# Editing a nanobody against a DUF86 domain-containing protein

Target, a DUF86 domain-containing protein from Alphaproteobacteria: MPPSMEDRPLDILRSTSRVLSLVERRSFDEFSQDEVRGMAAERYLERVCEAARKLPDELKQEATDIDWRKMTDFANRLRHAYHAIDVEIVWDIIHHHVPPLRSFAERRIGAANS

Starting nanobody: QVQLVESGGGLVQAGGSLRLSCAASGFTFDSGSMRWYRQAPGKEREWVAAIFLSLGSTYYADSVKGRFTISRDNAKNTVYLQMNSLKPEDTAVYYCNVVRYIGYGNGYEYWGQGTQVTVSA

The site was largely helical and combined acidic residues with hydrophobic patches. The nanobody's CDR2 lay against the target between E88 and H96, while CDR3 reached target residues from F28 to E42 and paired with the backbone of I85 and V87. Numbering is sequential along each chain and follows no antibody scheme.

All structures and binding effects described here were computed, not measured. Each candidate was built on the incumbent, the best design up to that point.

## CDR2 and CDR3 around target D92 and F28

The first candidate carried S57->G and G107->K and was predicted to bind far better. Binder S57 had hydrogen-bonded to target D92, and glycine did so through its backbone. Position 107 made no lasting contact before or after. Elsewhere, binder L55 gained packing against target I93 and binder Y101 gained hydrogen bonds to target D29 and E88, while binder G32 lost its bond to E88. Glycine may have let CDR2 settle more comfortably, although the two edits were not separated. This candidate became the incumbent.

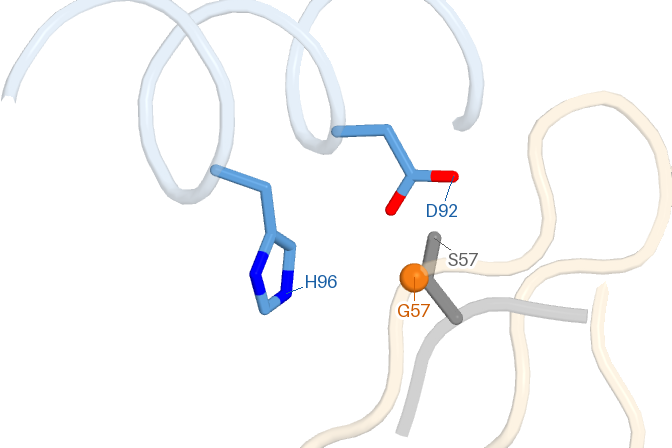
S57->G beside target D92 and H96, with the old side chain in gray, the new residue in orange and the target in blue. Dashes in these pictures mark polar contacts in a single prediction; a bond that most other predictions lack is treated as absent in the text.

Combining F52->Y with G105->P was expected to reduce affinity sharply. Binder F52 had rested against target F28, E88, W91 and D92, and binder G105 had paired with the backbone of target S32. Proline lacks an amide hydrogen and restricts the backbone, which could disturb such a pairing, but the candidate could not be placed reliably enough to tell.

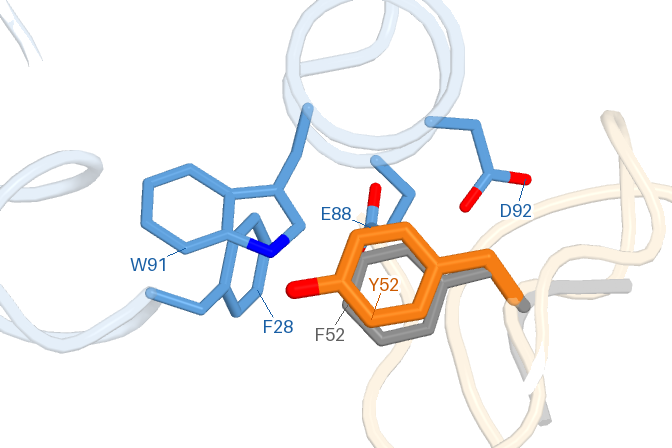
F52->Y laid onto the earlier design's pose, with target F28, E88, W91 and D92.

With Y59->F and Y101->V, predicted affinity increased. Binder F59 gave up a hydrogen bond to target D92 but still packed against W91, H95 and H96. Binder V101 likewise lost a bond to target D29, keeping the packing against F28, S32 and V87 and the backbone bonds to V87 and E88. Both hydroxyls therefore appeared dispensable, though the contacts did not explain the gain. The two edits were carried forward in the new incumbent.

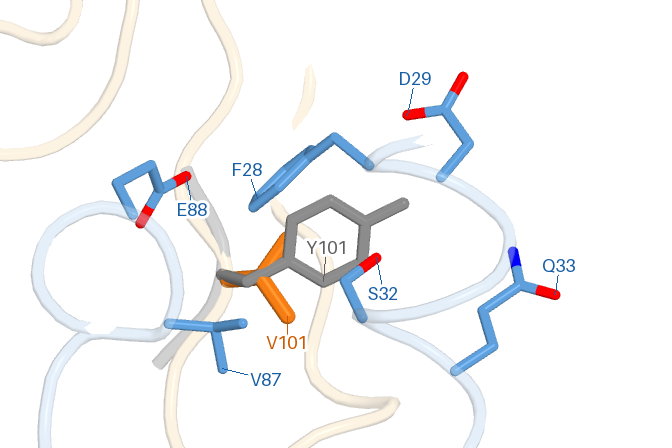
Y101->V among target F28, D29, S32, Q33, V87 and E88.

G32->S together with V101->I gave a much poorer predicted binder. Binder G32 had only grazed target E88, whereas binder V101 had combined packing with backbone bonds. No trustworthy pose emerged, leaving the cause open. Size alone at 101 seemed an unlikely reason, since tyrosine had fitted there.

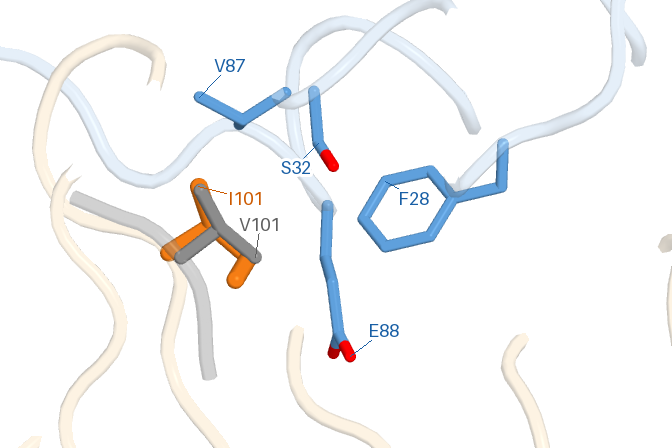
V101->I with target F28, S32, V87 and E88.

The pair R35->M and G103->K was predicted to weaken binding. Binder position 35 exchanged its salt bridge to target D29 for packing against F28, and binder K107 bridged to D29 instead. Binder K103 lost glycine's backbone bond to target I85 and only brushed S32 and V87. The new contacts apparently did not make up for the old ones.

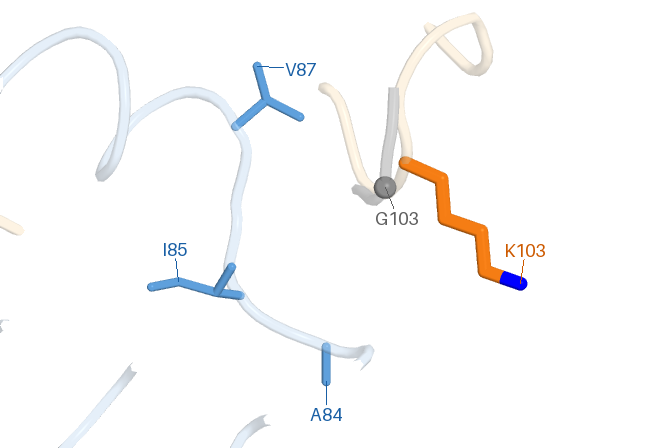
G103->K near target A84, I85 and V87.

Predicted affinity decreased steeply with F52->M and L55->I. Binder M52 still met target E88 and D92 but no longer F28 or W91, suggesting that a flexible chain was a poor substitute for a ring among these aromatics. Binder I55 shifted its packing from target I93 to I89. The salt bridge between binder R100 and target D86 also disappeared, despite a few new contacts in that area.

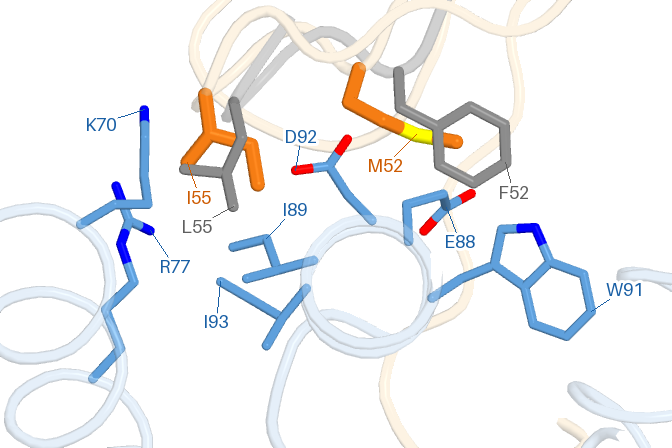
L55->I and F52->M with target K70, E88, I89, W91, D92 and I93.

G57->S and V101->Y restored two starting residues, and the candidate was predicted to bind far worse. Binder Y101 added hydrogen bonds to target D29 and Q33 but lost the backbone bond to E88. Binder S57 bonded to target D92, while its neighbors S54, L55 and F59 lost packing against target I89, I93 and H95, respectively. A looser CDR2 may have outweighed the extra polar contacts.

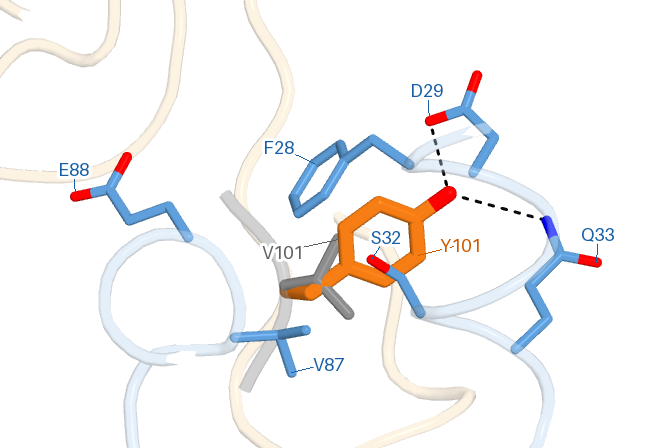
V101->Y among target F28, D29, S32, Q33, V87 and E88.

A candidate bearing S54->G and F59->L was a far poorer predicted binder. Binder G54 lost serine's hydrogen bond to target R77 and most of its contact with I89. Binder L59 retained target H96 but not W91 or H95, perhaps because leucine could not span them as a flat ring had.

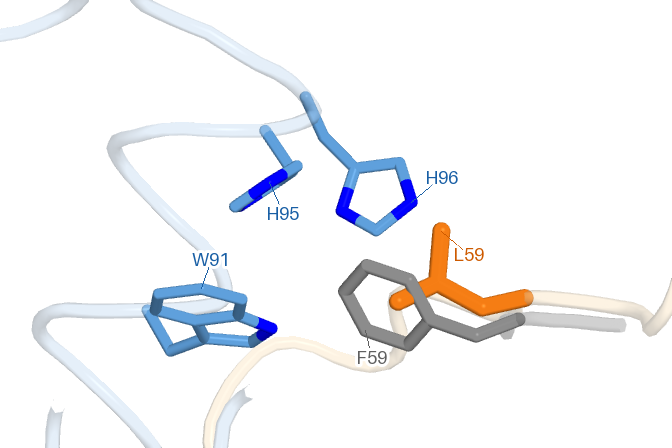
F59->L facing target W91, H95 and H96.

## The CDR3 tip and the helix bearing target E42

Introducing G103->R and Y104->D was predicted to weaken binding greatly. Binder Y104 had nestled among target F31, S32, D34, E35, G38, E42 and V87, hydrogen-bonding to E42 and the G38 backbone. Aspartate scarcely reached E35. Binder R103 gained packing and a salt bridge to target E42, but this probably could not offset removing a well-packed ring and placing a negative charge near acidic residues.

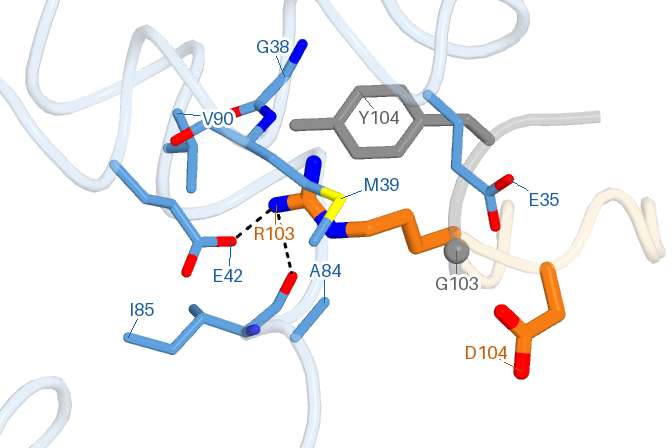
Y104->D and G103->R near target E35, G38, M39 and E42, with the old binder laid onto the new pose.

## CDR2 along the helix bearing target W91

R35->K with L55->Q was expected to reduce affinity markedly. Binder R35 had bridged to target D29, and binder L55 had lain against target D92 and I93, its backbone bonded to K70. Lysine preserved the charge with a different geometry, and glutamine made a hydrophobic position polar. Without a dependable pose, neither could be singled out.

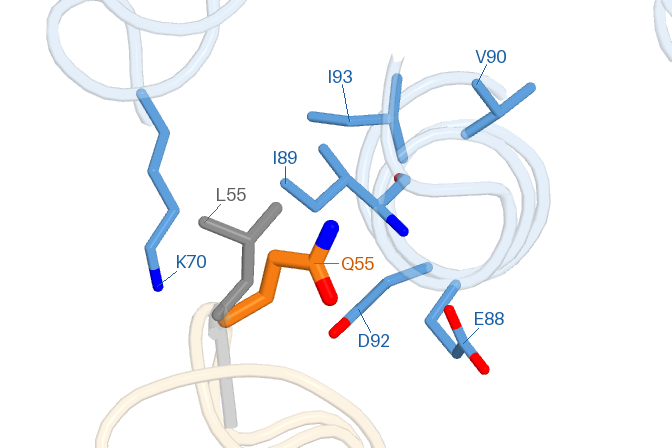
L55->Q laid onto the earlier design's pose, near target K70, I89, D92 and I93.

The candidate with S31->G and L55->D was predicted to bind much worse, and its placement was uncertain. Binder S31 had made only glancing contact with target D86. The aspartate was the likelier cause, since it put an acid where leucine had touched target D92.

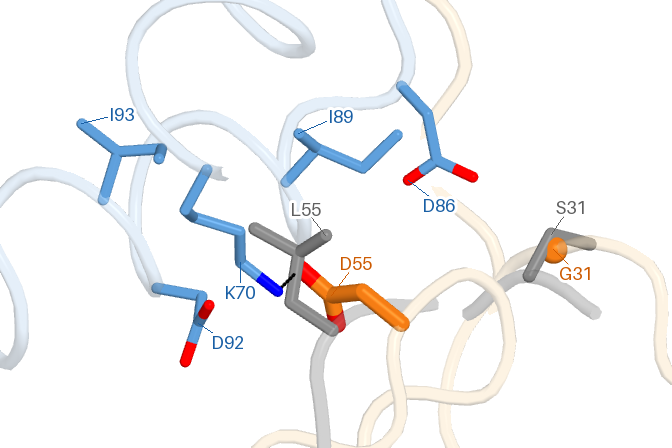
L55->D and S31->G with target K70, D86, I89, D92 and I93.

After L55->F and F59->L, predicted affinity decreased. Binder F55 packed against target E88, W91, D92 and H96, but binder L59 had no stable contact, and binder F52 lost target W91 and D92. The new ring seemed to take over surface that its neighbors had covered, rearranging the interface without improving it.

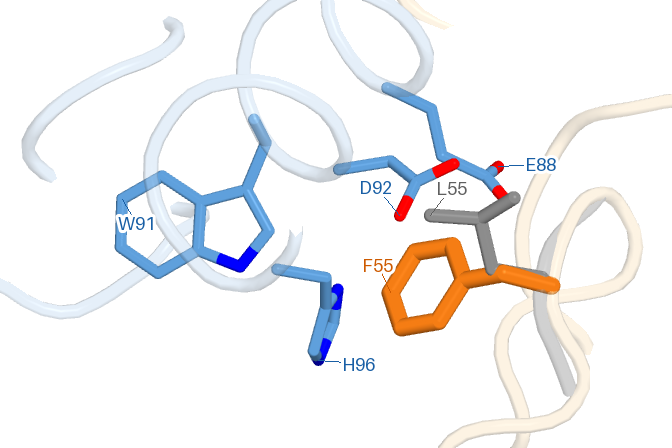
L55->F with target E88, W91, D92 and H96, the old binder laid onto the new pose.

F59->I plus I102->L produced a much poorer predicted binder. Binder L102 gained packing against target D86, but binder I59 kept only a faint contact with target H96. The links from binder R35, F52 and G57 to target D29, F28 and D92, respectively, were lost too. This suggested that the ring at 59 helped seat the wider interface.

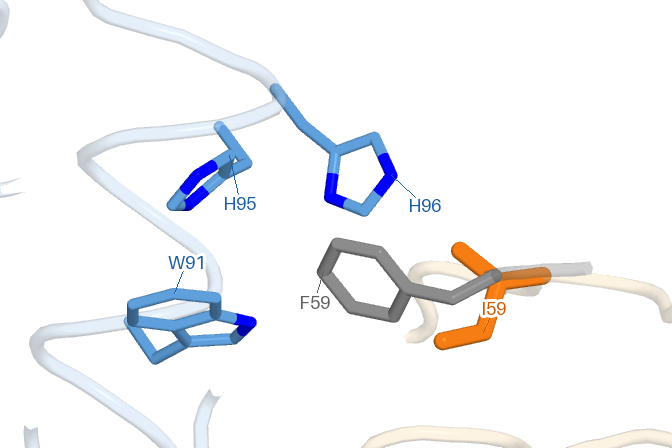
F59->I facing target W91, H95 and H96.

Pairing G57->S with R100->K was predicted to weaken binding substantially. Binder K100 traded the salt bridge to target D86 for a backbone bond to E88. Binder S57 added a hydrogen bond to target D92, yet binder T58 and F59 lost their hold on target H96. Once again, serine at 57 coincided with lost contacts nearby, though either edit could have contributed.

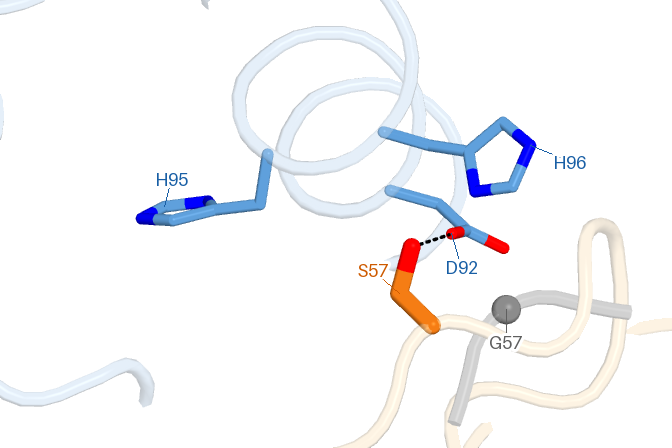
G57->S beside target D92, H95 and H96.

Predicted affinity decreased greatly with T58->D and F59->L, and no credible pose was found. Binder T58 had bonded to target H96 through its backbone. An added acid may have suited this acidic site badly, and leucine at 59 had already covered the target poorly in other candidates.

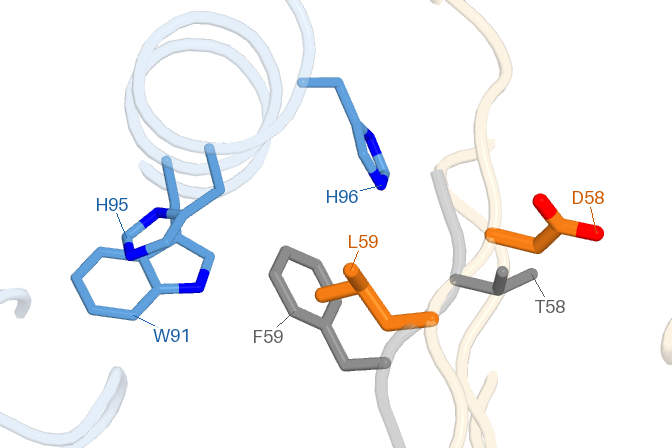
F59->L and T58->D with target W91, H95 and H96.

F52->S and L55->D together were expected to reduce affinity severely. The binding mode was unresolved, so the new contacts were unknown. Plausibly, the edits stripped CDR2 of its hydrophobic contact with target F28, W91 and I93 while bringing a negative charge close to D92.

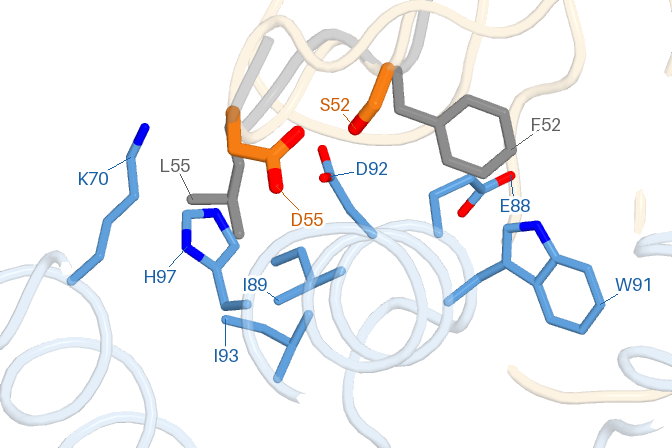
F52->S and L55->D laid onto the earlier design's pose, near target K70, E88, W91, D92 and I93.

With L55->F and K107->E, the nanobody was predicted to bind far worse. Binder F55 lay against target D92 and H96, losing I93 and the backbone bond to K70, and binder F52 and G57 both lost target D92. As before, phenylalanine at 55 seemed to unsettle its neighbors. Binder position 107 remained peripheral, but reversing its charge near target D29 may have added to the cost.

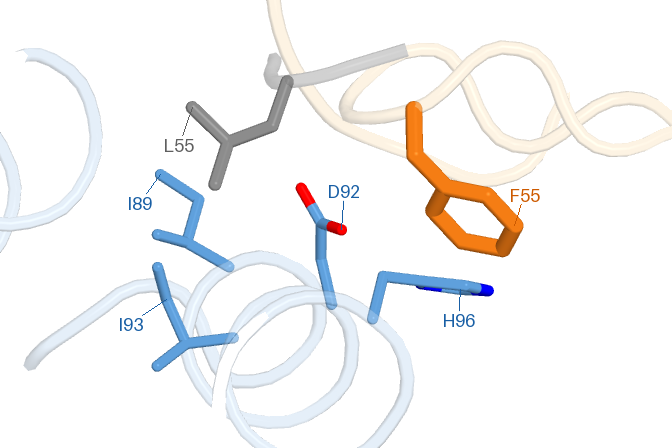
L55->F with target I89, D92, I93 and H96.

## The aromatic patch and the target loop from A84 to D86

The combination of F52->Y and G103->S was a poorer predicted binder. Binder Y52 kept all of phenylalanine's packing partners, so the contacts revealed no penalty for its hydroxyl. Binder S103 lost the backbone bond to target I85 and merely skimmed S32 and V87. Giving up that bond for so little may have been the cause.

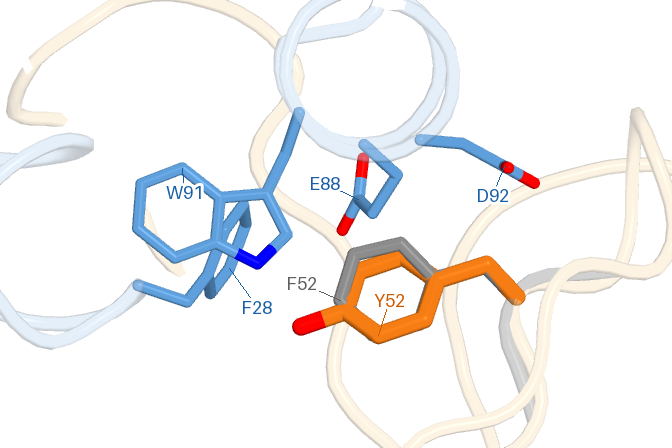
F52->Y among target F28, E88, W91 and D92.

The combination of R100->H and G103->Y was expected to enhance affinity. Binder H100 replaced the salt bridge to target D86 with a hydrogen bond and packing against the same residue. Binder Y103 lost the backbone bond to target I85, but it packed against E35 and A84 and hydrogen-bonded to E35. Those contacts may have repaid the loss, although neither edit was tested alone. This candidate became the incumbent.

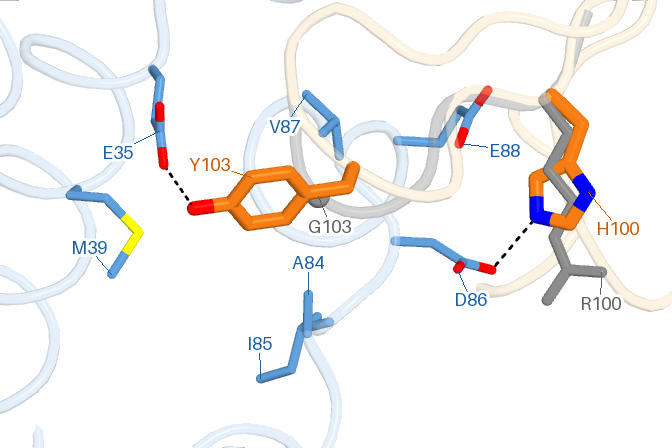
G103->Y and R100->H with target E35, M39, A84, I85 and D86.

## The whole interface

The best design overall carried S57->G, Y59->F, R100->H, Y101->V, G103->Y and G107->K. Its interface was modelled with confidence, and it was predicted to bind far better than the starting nanobody.

Final sequence: QVQLVESGGGLVQAGGSLRLSCAASGFTFDSGSMRWYRQAPGKEREWVAAIFLSLGGTFYADSVKGRFTISRDNAKNTVYLQMNSLKPEDTAVYYCNVVHVIYYGNKYEYWGQGTQVTVSA

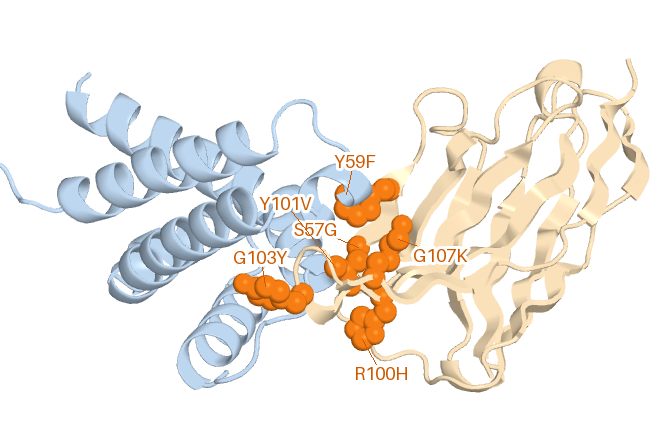
The final complex, with the target in pale blue, the binder in pale orange and side chains that differ from the start as orange spheres.

In CDR2, the predictions favored phenylalanine at 52 against target F28 and W91, leucine at 55 against target D92 and I93, and phenylalanine at 59 across target W91, H95 and H96. Between them, glycine at binder position 57 offered a backbone bond to target D92.

In CDR3, they favored a compact valine at 101 paired with the backbone of target V87, a tyrosine at 104 reaching target E42, and a glycine at 105 paired with target S32. Binder H100 and Y103 did well together against target D86 and E35. Outside these loops, binder R35 supplied the countercharge to target D29.

The predictions disfavored candidates that removed the rings at binder positions 52, 59 or 104, replaced L55, restored serine at 57, or added acids facing this already acidic surface. Because edits came in pairs, preferences seen in several candidates were the best supported. Overall, the predictions favored preserving close packing and backbone pairing, and giving up a contact in the hope of a better one seldom paid.